# Reading the interface between a nanobody and an ArsR family regulator

The target is an ArsR family transcriptional regulator from Gammaproteobacteria. The binder is a nanobody, with residues numbered sequentially along the chain rather than by an antibody scheme.

Target sequence: MVATTHSLTDETNSVNREAVIQLLKAMANEHRLSILCSLRDGEVAVSELSRTLPLSQSALSQHLAWLRGQKLVTTRRQAQCIYYRLCDDKVSRIIQLLNQLYCEPEHGDASA

Starting nanobody: EVQLVESGGGLVQAGGSLRLSCVASGITLSRFYVAWYRQPPGNERDWVATISRSGTNYADSVKGRFTVSRDNAKNTLYLQMNSLEPEDTATYYCWDNFGNIWGQGTLVTVSS

Structure prediction before any mutation:
């Protein structure tokens, strides 16, 4: 067994619960969910998000700032362009699960 | 099978109108973000309009001429296209943001 497991389970449980709550809060908004869905397949320029989403630039900026603060998205700058991407695959995996639960699964599908 | 099926395309004179439909089968269209895109011959797919629960947004080139709407009971997305111009010639696609599902497209040709 690992000899240095002291206190990790208490800190890990507390951090994990807070992270789960914040992830669910982020996704419980139609605009933030749609932003996250737009990023599932790779990075997207902020100008493209602003152009296509039915949000004011200030509302989009507020949602993106919130998502950055929760470490759900990150940015990359190239010249004058800022690109957003998901920090990891947790969000995309949750979106995939939600699609499977609300849509008929395509592979290994038990429903007809 | 899970799919989106566009219809209503065809040949129309400049100044005319068409109504496109997008019917989902095998899934329920997202109530959050659904959109119309178009691909002019020899060009990239370009965004046309988005509808969400909180509002709509349109590309500048179609604002005032096109109207997107949704009938959740019929699981159908609509695009009413008025005052059509030759530059509107394209294959029109519907897209469900949450499911990341595209239709196969319906061709609209606007003659002068």
């Amino acid at each position: 067994m690992v000899a240095t497991t002291h206190s990790l389970t208490d800190e890990t449980n507390s951090v994990n619960r807070e992270a789960v709550i914040q992830l669910l809060k982020a996704m419980a908004n139609e605009h933030r969910l749609s932003i996250l869905c737009s990023l599932r397949d790779g990075e997207v320029a902020v100008s493209e998000l602003s152009r296509t989403l039915p949000l004011s630039q200030s509302a989009l900026s507020q949602h993106l700032a919130w998502l950055r603060g929760q470490k759900l998205v990150t940015t990359r700058r190239q010249a004058q362009c800022i690109y957003y991407r998901l920090c990891d695959d947790k969000v995309s995996r949750i979106i995939q699960l939600l699609n499977q639960l609300y849509c008929e699964p395509e592979h290994g599908d038990a429903s007809a | 099978e899970v799919q989106l099926v566009e219809s209503g395309g065809g040949l129309v004179q400049a100044g005319g109108s068409l109504r496109l439909s997008c019917v989902a089968s095998g899934i329920t269209l997202s109530r959050f973000y659904v959109a119309w895109y178009r691909q002019p011959p020899g060009n990239e797919r370009d965004w046309v309009a988005t509808i969400s629960r909180s509002g709509t947004n349109y590309a500048d080139s179609v604002k005032g001429r096109f109207t997107v709407s949704r009938d959740n009971a019929k699981n159908t997305l609509y695009l009413q296209m008025n005052s059509l111009e030759p530059e509107d010639t394209a294959t029109y696609y519907c897209w469900d943001n949450f499911g990341n599902i595209w239709g196969q497209g319906t061709l609209v040709t606007v003659s002068s």

The target's site spans a helical stretch from Glu30 to Arg40, a helix and loop from Ser50 to Leu55, and a helix carrying Leu98, Asn99, Tyr102 and Cys103. Every structure and effect described here is a computed prediction, unverified by experiment.

Each step edits the parent, meaning the best design so far, and is compared with it. All edits are in the nanobody.

## CDR3, CDR1 and the target's helices

Q: Does p.Phe32Tyr/p.Gly99His favour binding or disfavour it?

A: It is predicted to disfavour it strongly. In the parent, Phe32 of CDR1 only grazes target Leu33, and Gly99 of CDR3 grazes target Arg40 and Asn99. The variant has no reliable pose, and those faint contacts don't explain why.

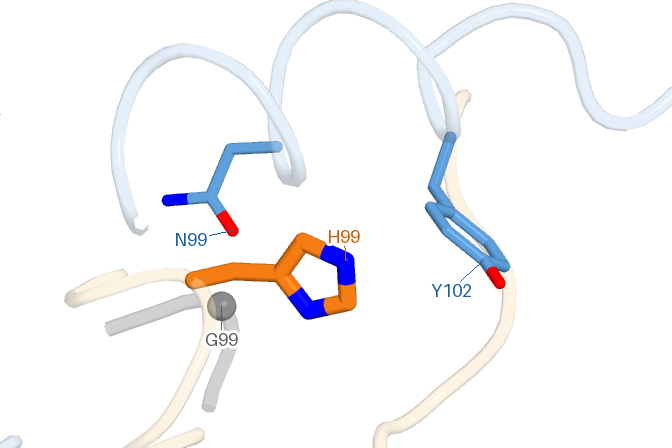
The p.Gly99His edit beside target Asn99 and Tyr102, with the old side chain gray, the new one orange and target residues blue. These views use one predicted model apiece and draw its polar contacts as dashes; a bond that most other predictions lack is treated as absent in the text.

Q: After p.Gly55Ser/p.Phe98Tyr, how well does the nanobody bind?

A: Probably far less well, with no convincing placement. The parent's Phe98, in CDR3, rests against target Leu33 and Leu98, a greasy spot that may not suit a hydroxyl. Gly55, in CDR2, merely brushes target Pro54.

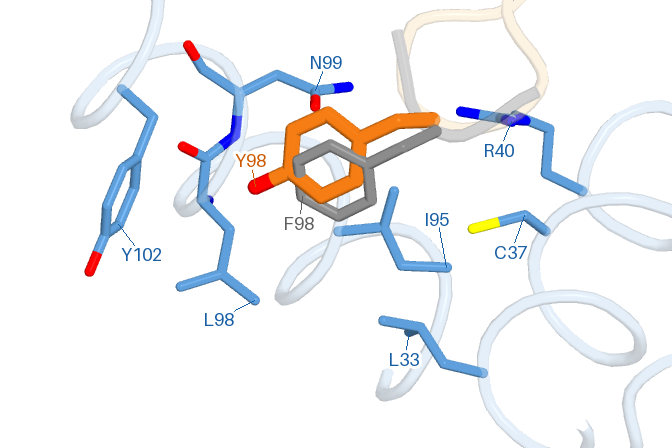
The p.Phe98Tyr edit, overlaid on the parent's pose, near target Leu33 and Leu98.

Q: Does p.Tyr33Glu/p.Gly55Lys/p.Asn97Glu/p.Gly99Pro make the binder less effective?

A: Yes, much less, in the prediction, and no clear pose emerges. The nanobody's Tyr33 lies against target Glu30, His31, Ser34, Leu53 and Pro54, while its Asn97 hydrogen-bonds to target Ser38. Both become acidic, and two flexible glycines go as well, so there are several suspects.

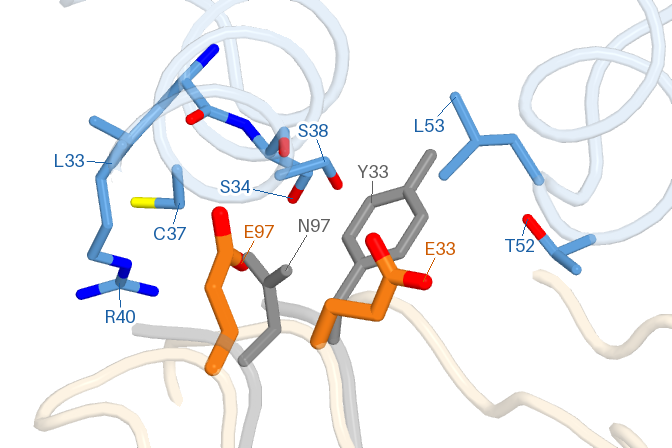
The p.Tyr33Glu/p.Asn97Glu edits, overlaid on the parent's pose, near target Ser34, Ser38 and Leu53.

Q: Good or bad for binding: p.Ile27Leu/p.Phe32His/p.Thr56Val/p.Phe98Leu?

A: Very bad, as modelled, leaving the pose uncertain. Binder positions 27, 32 and 56 hardly meet the target in the parent. Leucine keeps position 98 hydrophobic, but may fill the space by target Leu33 and Leu98 less well than a ring.

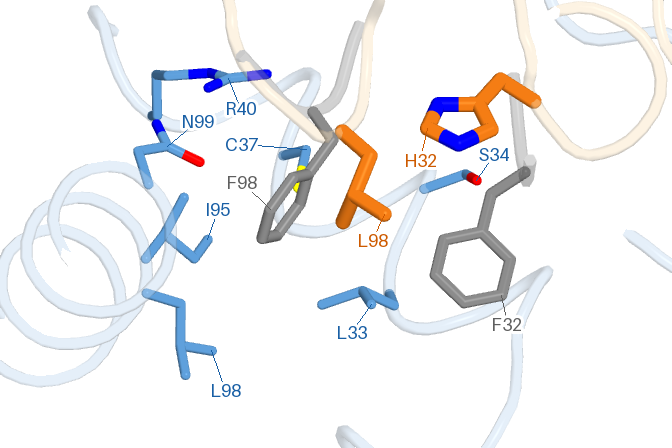
The p.Phe98Leu/p.Phe32His edits near target Leu33, Cys37 and Leu98.

Q: Does p.Tyr33Lys/p.Asn100Tyr help binding or hinder it?

A: It is expected to hinder it badly, and the nanobody finds no settled position. The edits remove the side chains that hydrogen-bond to target His31 and Asp41, respectively, and lysine is probably a poor stand-in for Tyr33's flat ring.

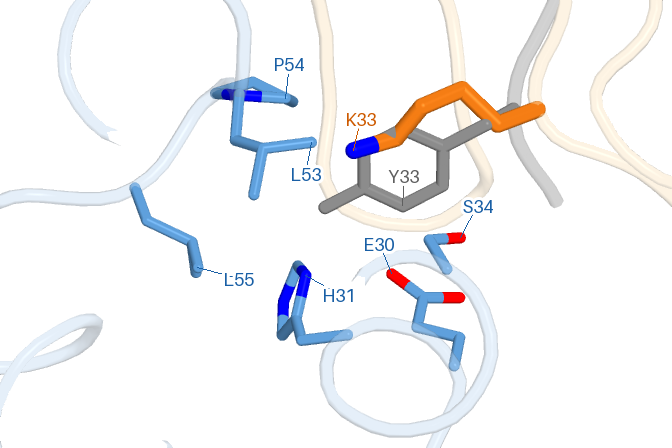
The p.Tyr33Lys edit, overlaid on the parent's pose, near target His31, Ser34 and Pro54.

Q: How well does the nanobody bind after p.Phe32Tyr/p.Val34Met/p.Asn97Gln/p.Gly99Tyr?

A: Probably far less well, again without a trustworthy pose. Of these binder residues, only Asn97 is well engaged in the parent, at target Ser34, Ser38 and Arg40. Glutamine keeps its amide chemistry, so the contacts offer no clear cause.

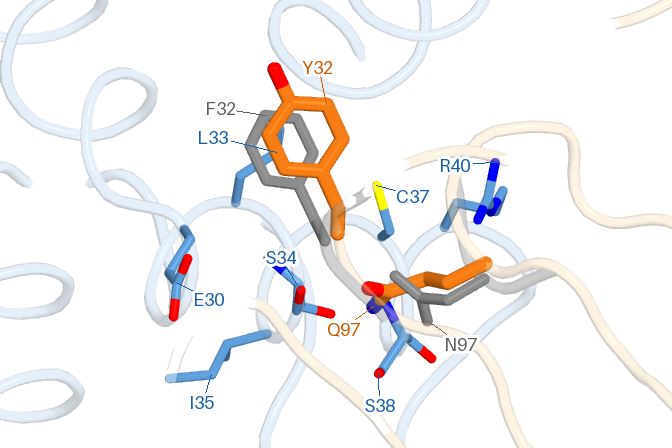
The p.Asn97Gln/p.Phe32Tyr edits, overlaid on the parent's pose, near target Leu33, Ser34 and Ser38.

## CDR2, the Pro54 loop and the Tyr102 helix

Q: Does p.Asn57Arg/p.Gly99Phe make the binder less effective?

A: No, it is predicted to be more effective, and this design becomes the parent. In CDR2, Asn57 hydrogen-bonds to the backbone of target Arg51 and Leu53. Arg57 instead bonds to that of Ser50, Leu53 and Leu55, plausibly because its long, donor-rich side chain suits exposed carbonyls.

Meanwhile, the binder's Phe99 settles against target Asn99, Tyr102 and Cys103, covering surface that glycine cannot. Either edit or both could supply the gain, which comes despite a lost hydrogen bond from binder Ser54 to target His31.

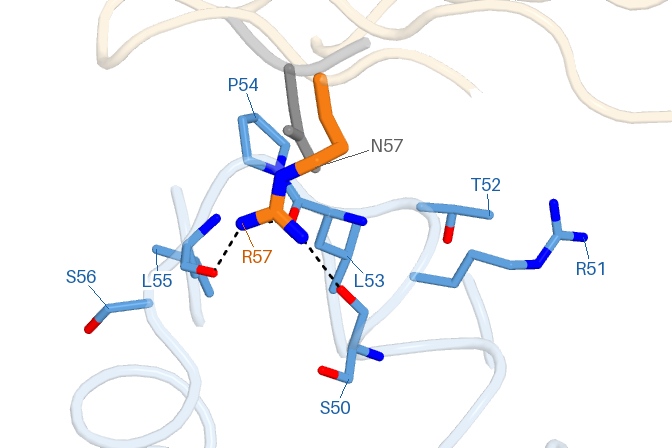
The p.Asn57Arg edit beside target Ser50, Leu53, Pro54 and Leu55.

Q: Is p.Tyr33Asp/p.Thr50Arg/p.Thr56Gln/p.Phe99Arg good or bad for binding?

A: Very bad, by prediction, with no dependable pose. Two of the binder's packing rings give way to charges. Its Thr50, which hydrogen-bonds to the backbone of target Thr52, also becomes much bulkier and may crowd the loop.

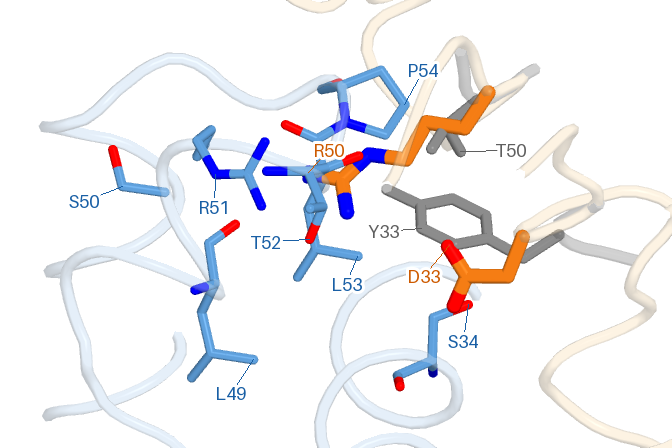
The p.Tyr33Asp/p.Thr50Arg edits, overlaid on the parent's pose, near target Thr52, Leu53 and Pro54.

Q: Does p.Leu29Ile/p.Phe32Tyr/p.Gly55Ser/p.Arg57Asn favour binding?

A: It is predicted to disfavour it. Binder positions 29 and 32 make no lasting contact before or after, and Ser55 now leans on target Pro54. Asn57, however, trades arginine's backbone bonds along the loop for bonding to target Arg51, a likely cost. Binder Asn100 also loses its bond to target Asp41.

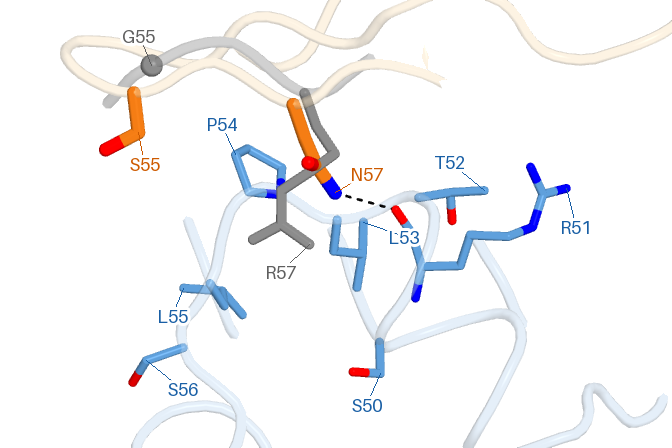
The p.Arg57Asn/p.Gly55Ser edits along the target segment from Ser50 to Ser56.

Q: After p.Tyr33Leu/p.Ser52Lys, how well does the nanobody bind?

A: Probably far less well. The binder's Leu33 reaches only target Pro54, where tyrosine also covers Ser34 and Leu53. Lys52 gains a salt bridge to target Glu30, but binder Arg53 loses its own, and Arg57 lets go of target Ser50. The net result seems to be one ion pair swapped for another, with less packing.

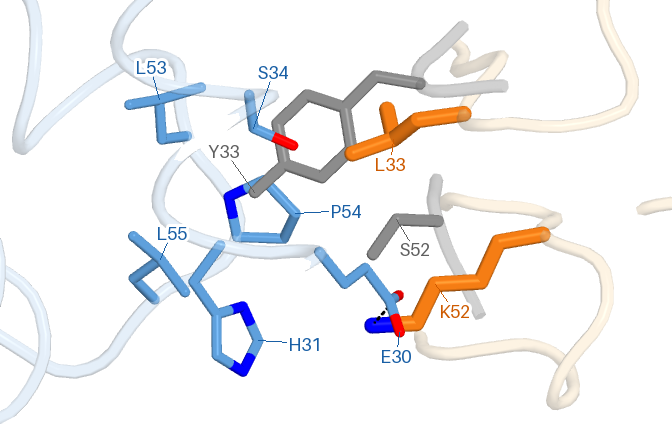
The p.Tyr33Leu/p.Ser52Lys edits near target Glu30, Ser34 and Pro54.

Q: Does p.Tyr33Ser/p.Arg53Lys/p.Asn97His/p.Phe98Leu weaken the binder?

A: Yes, severely, according to the modelling, which cannot place it with confidence. All four binder positions engage the target in the parent. Lysine preserves the charge facing target Glu30, but losing the rings at 33 and 98 may strip away too much packing.

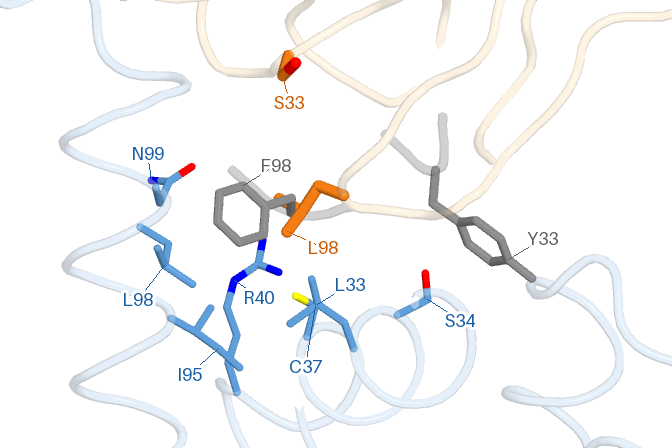
The p.Phe98Leu/p.Tyr33Ser edits near target Leu33, Ser34 and Leu98.

Q: Good or bad for binding: p.Arg57Ser/p.Phe99Met?

A: Bad, as computed. The binder's Ser57 still touches target Pro54 but makes none of arginine's backbone bonds, presumably being too short. Met99 keeps target Asn99 and Cys103 while losing Tyr102. Both patches thin out, so the blame cannot be divided.

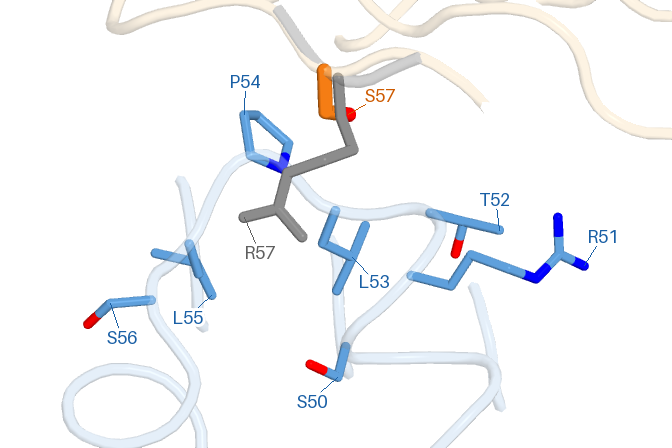
The p.Arg57Ser edit beside target Ser50, Pro54 and Leu55.

## Around target Glu30, Ser34 and Cys103

Q: Does p.Arg31Gly/p.Gly55Ser/p.Phe98Tyr/p.Phe99Met favour binding or disfavour it?

A: The prediction is strongly unfavourable, with no well-defined pose. The parent's Arg31 and Gly55 only skim the target, whereas its two CDR3 phenylalanines cover target Leu33, Cys37 and much of the Tyr102 helix. Changing both rings is the likelier problem.

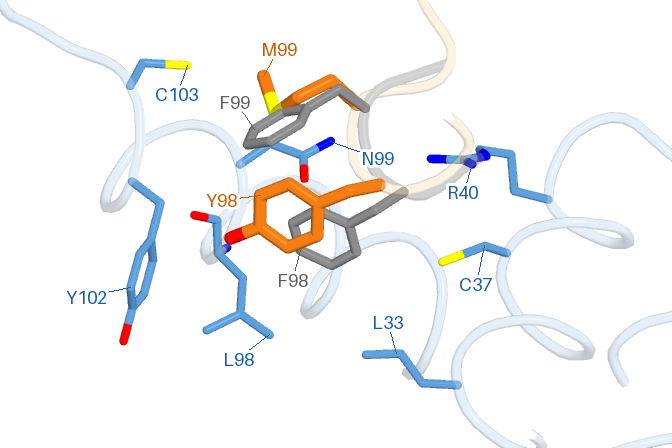
The p.Phe98Tyr/p.Phe99Met edits, overlaid on the parent's pose, near target Leu33, Leu98 and Tyr102.

Q: How well does the nanobody bind after p.Val34Met/p.Gly55Ser/p.Ala59Ser/p.Asn97Gln?

A: Probably better, and all four edits pass into the new parent. Gln97 keeps asparagine's bonds to target Ser38 and Arg40. With its extra carbon, it also hydrogen-bonds to target Ser34, both side chain and backbone, and touches Cys37. Binder Ser55 nestles against target Pro54, while Met34 and Ser59 make no steady contact.

Elsewhere, binder Phe32 gains target Ser34, Phe98 loses Cys37, and Asn100 loses its bond to Asp41. Gln97 is a plausible contributor, but it is never tested alone and also appears in an earlier, much poorer variant.

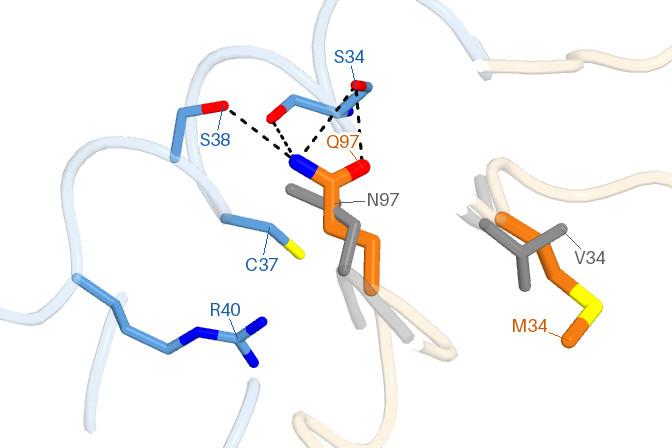
The p.Asn97Gln/p.Val34Met edits with target Ser34, Cys37, Ser38 and Arg40.

Q: Does p.Phe32Tyr/p.Tyr33Arg/p.Thr50Asn/p.Ser55Ile make the binder less effective?

A: Yes, it is expected to be far less effective, and its pose is unresolved. The parent's Tyr33, Thr50 and Ser55 all meet target Pro54, and its Phe32 lies along target Glu30, Leu33 and Ser34. Reshaping them together may spoil a close fit.

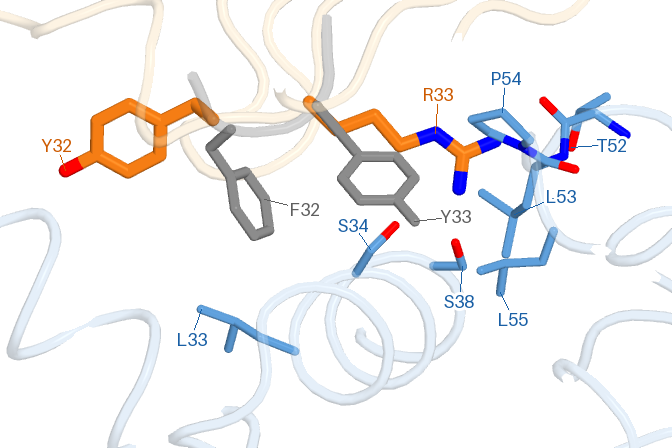
The p.Tyr33Arg/p.Phe32Tyr edits, overlaid on the parent's pose, near target Leu33, Ser34 and Pro54.

Q: Is p.Arg53Tyr/p.Phe99Met good or bad for binding?

A: Bad, in the prediction. Neutral Tyr53 cannot keep arginine's salt bridge with target Glu30, leaving only a hydrogen bond from the binder's backbone. Met99 again misses target Tyr102. Either loss could account for the drop.

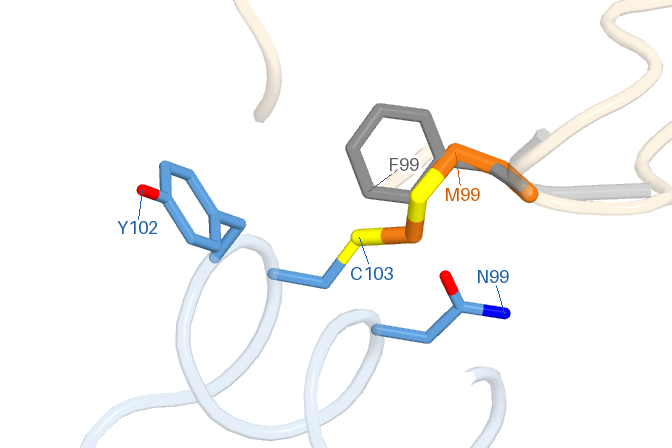
The p.Phe99Met edit beside target Asn99, Tyr102 and Cys103.

## The whole interface

The best design carries p.Val34Met/p.Gly55Ser/p.Asn57Arg/p.Ala59Ser/p.Asn97Gln/p.Gly99Phe. It is predicted to bind far better than the starting nanobody, and its interface is modelled with confidence.

Final nanobody: EVQLVESGGGLVQAGGSLRLSCVASGITLSRFYMAWYRQPPGNERDWVATISRSSTRYSDSVKGRFTVSRDNAKNTLYLQMNSLEPEDTATYYCWDQFFNIWGQGTLVTVSS

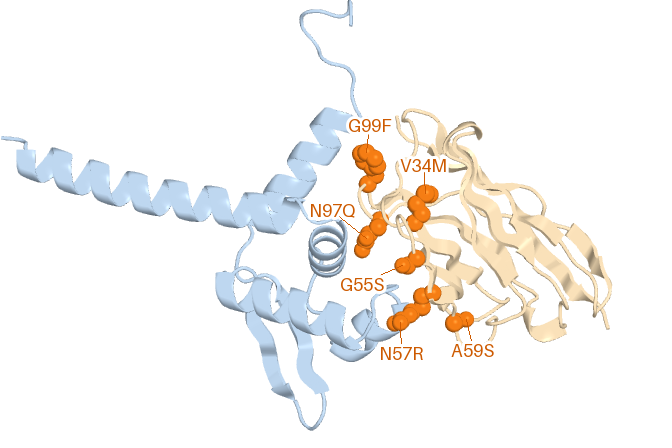
The final complex, with the target pale blue, the binder pale orange and side chains that differ from the start as orange spheres.

What does this target want? The predictions favour three aromatic anchors on the binder: Tyr33 across target His31, Ser34 and Pro54; Phe98 against Leu33 and Leu98; and Phe99 against Tyr102 and Cys103.

Around these, they favour binder Arg57 for the target loop's backbone, Arg53 for target Glu30, and the amide of Gln97 for target Ser34 and Ser38. Compact Thr50 and Ser55 sit against target Pro54, and framework Trp47 covers target Arg51 and Thr52.

They argue against replacing the binder's Tyr33 or Phe98, even conservatively, and against shortening Arg57, removing the charge at 53, or trading Phe99 for methionine or arginine. Every step combines edits, so these preferences are inferences from recurring patterns and contacts.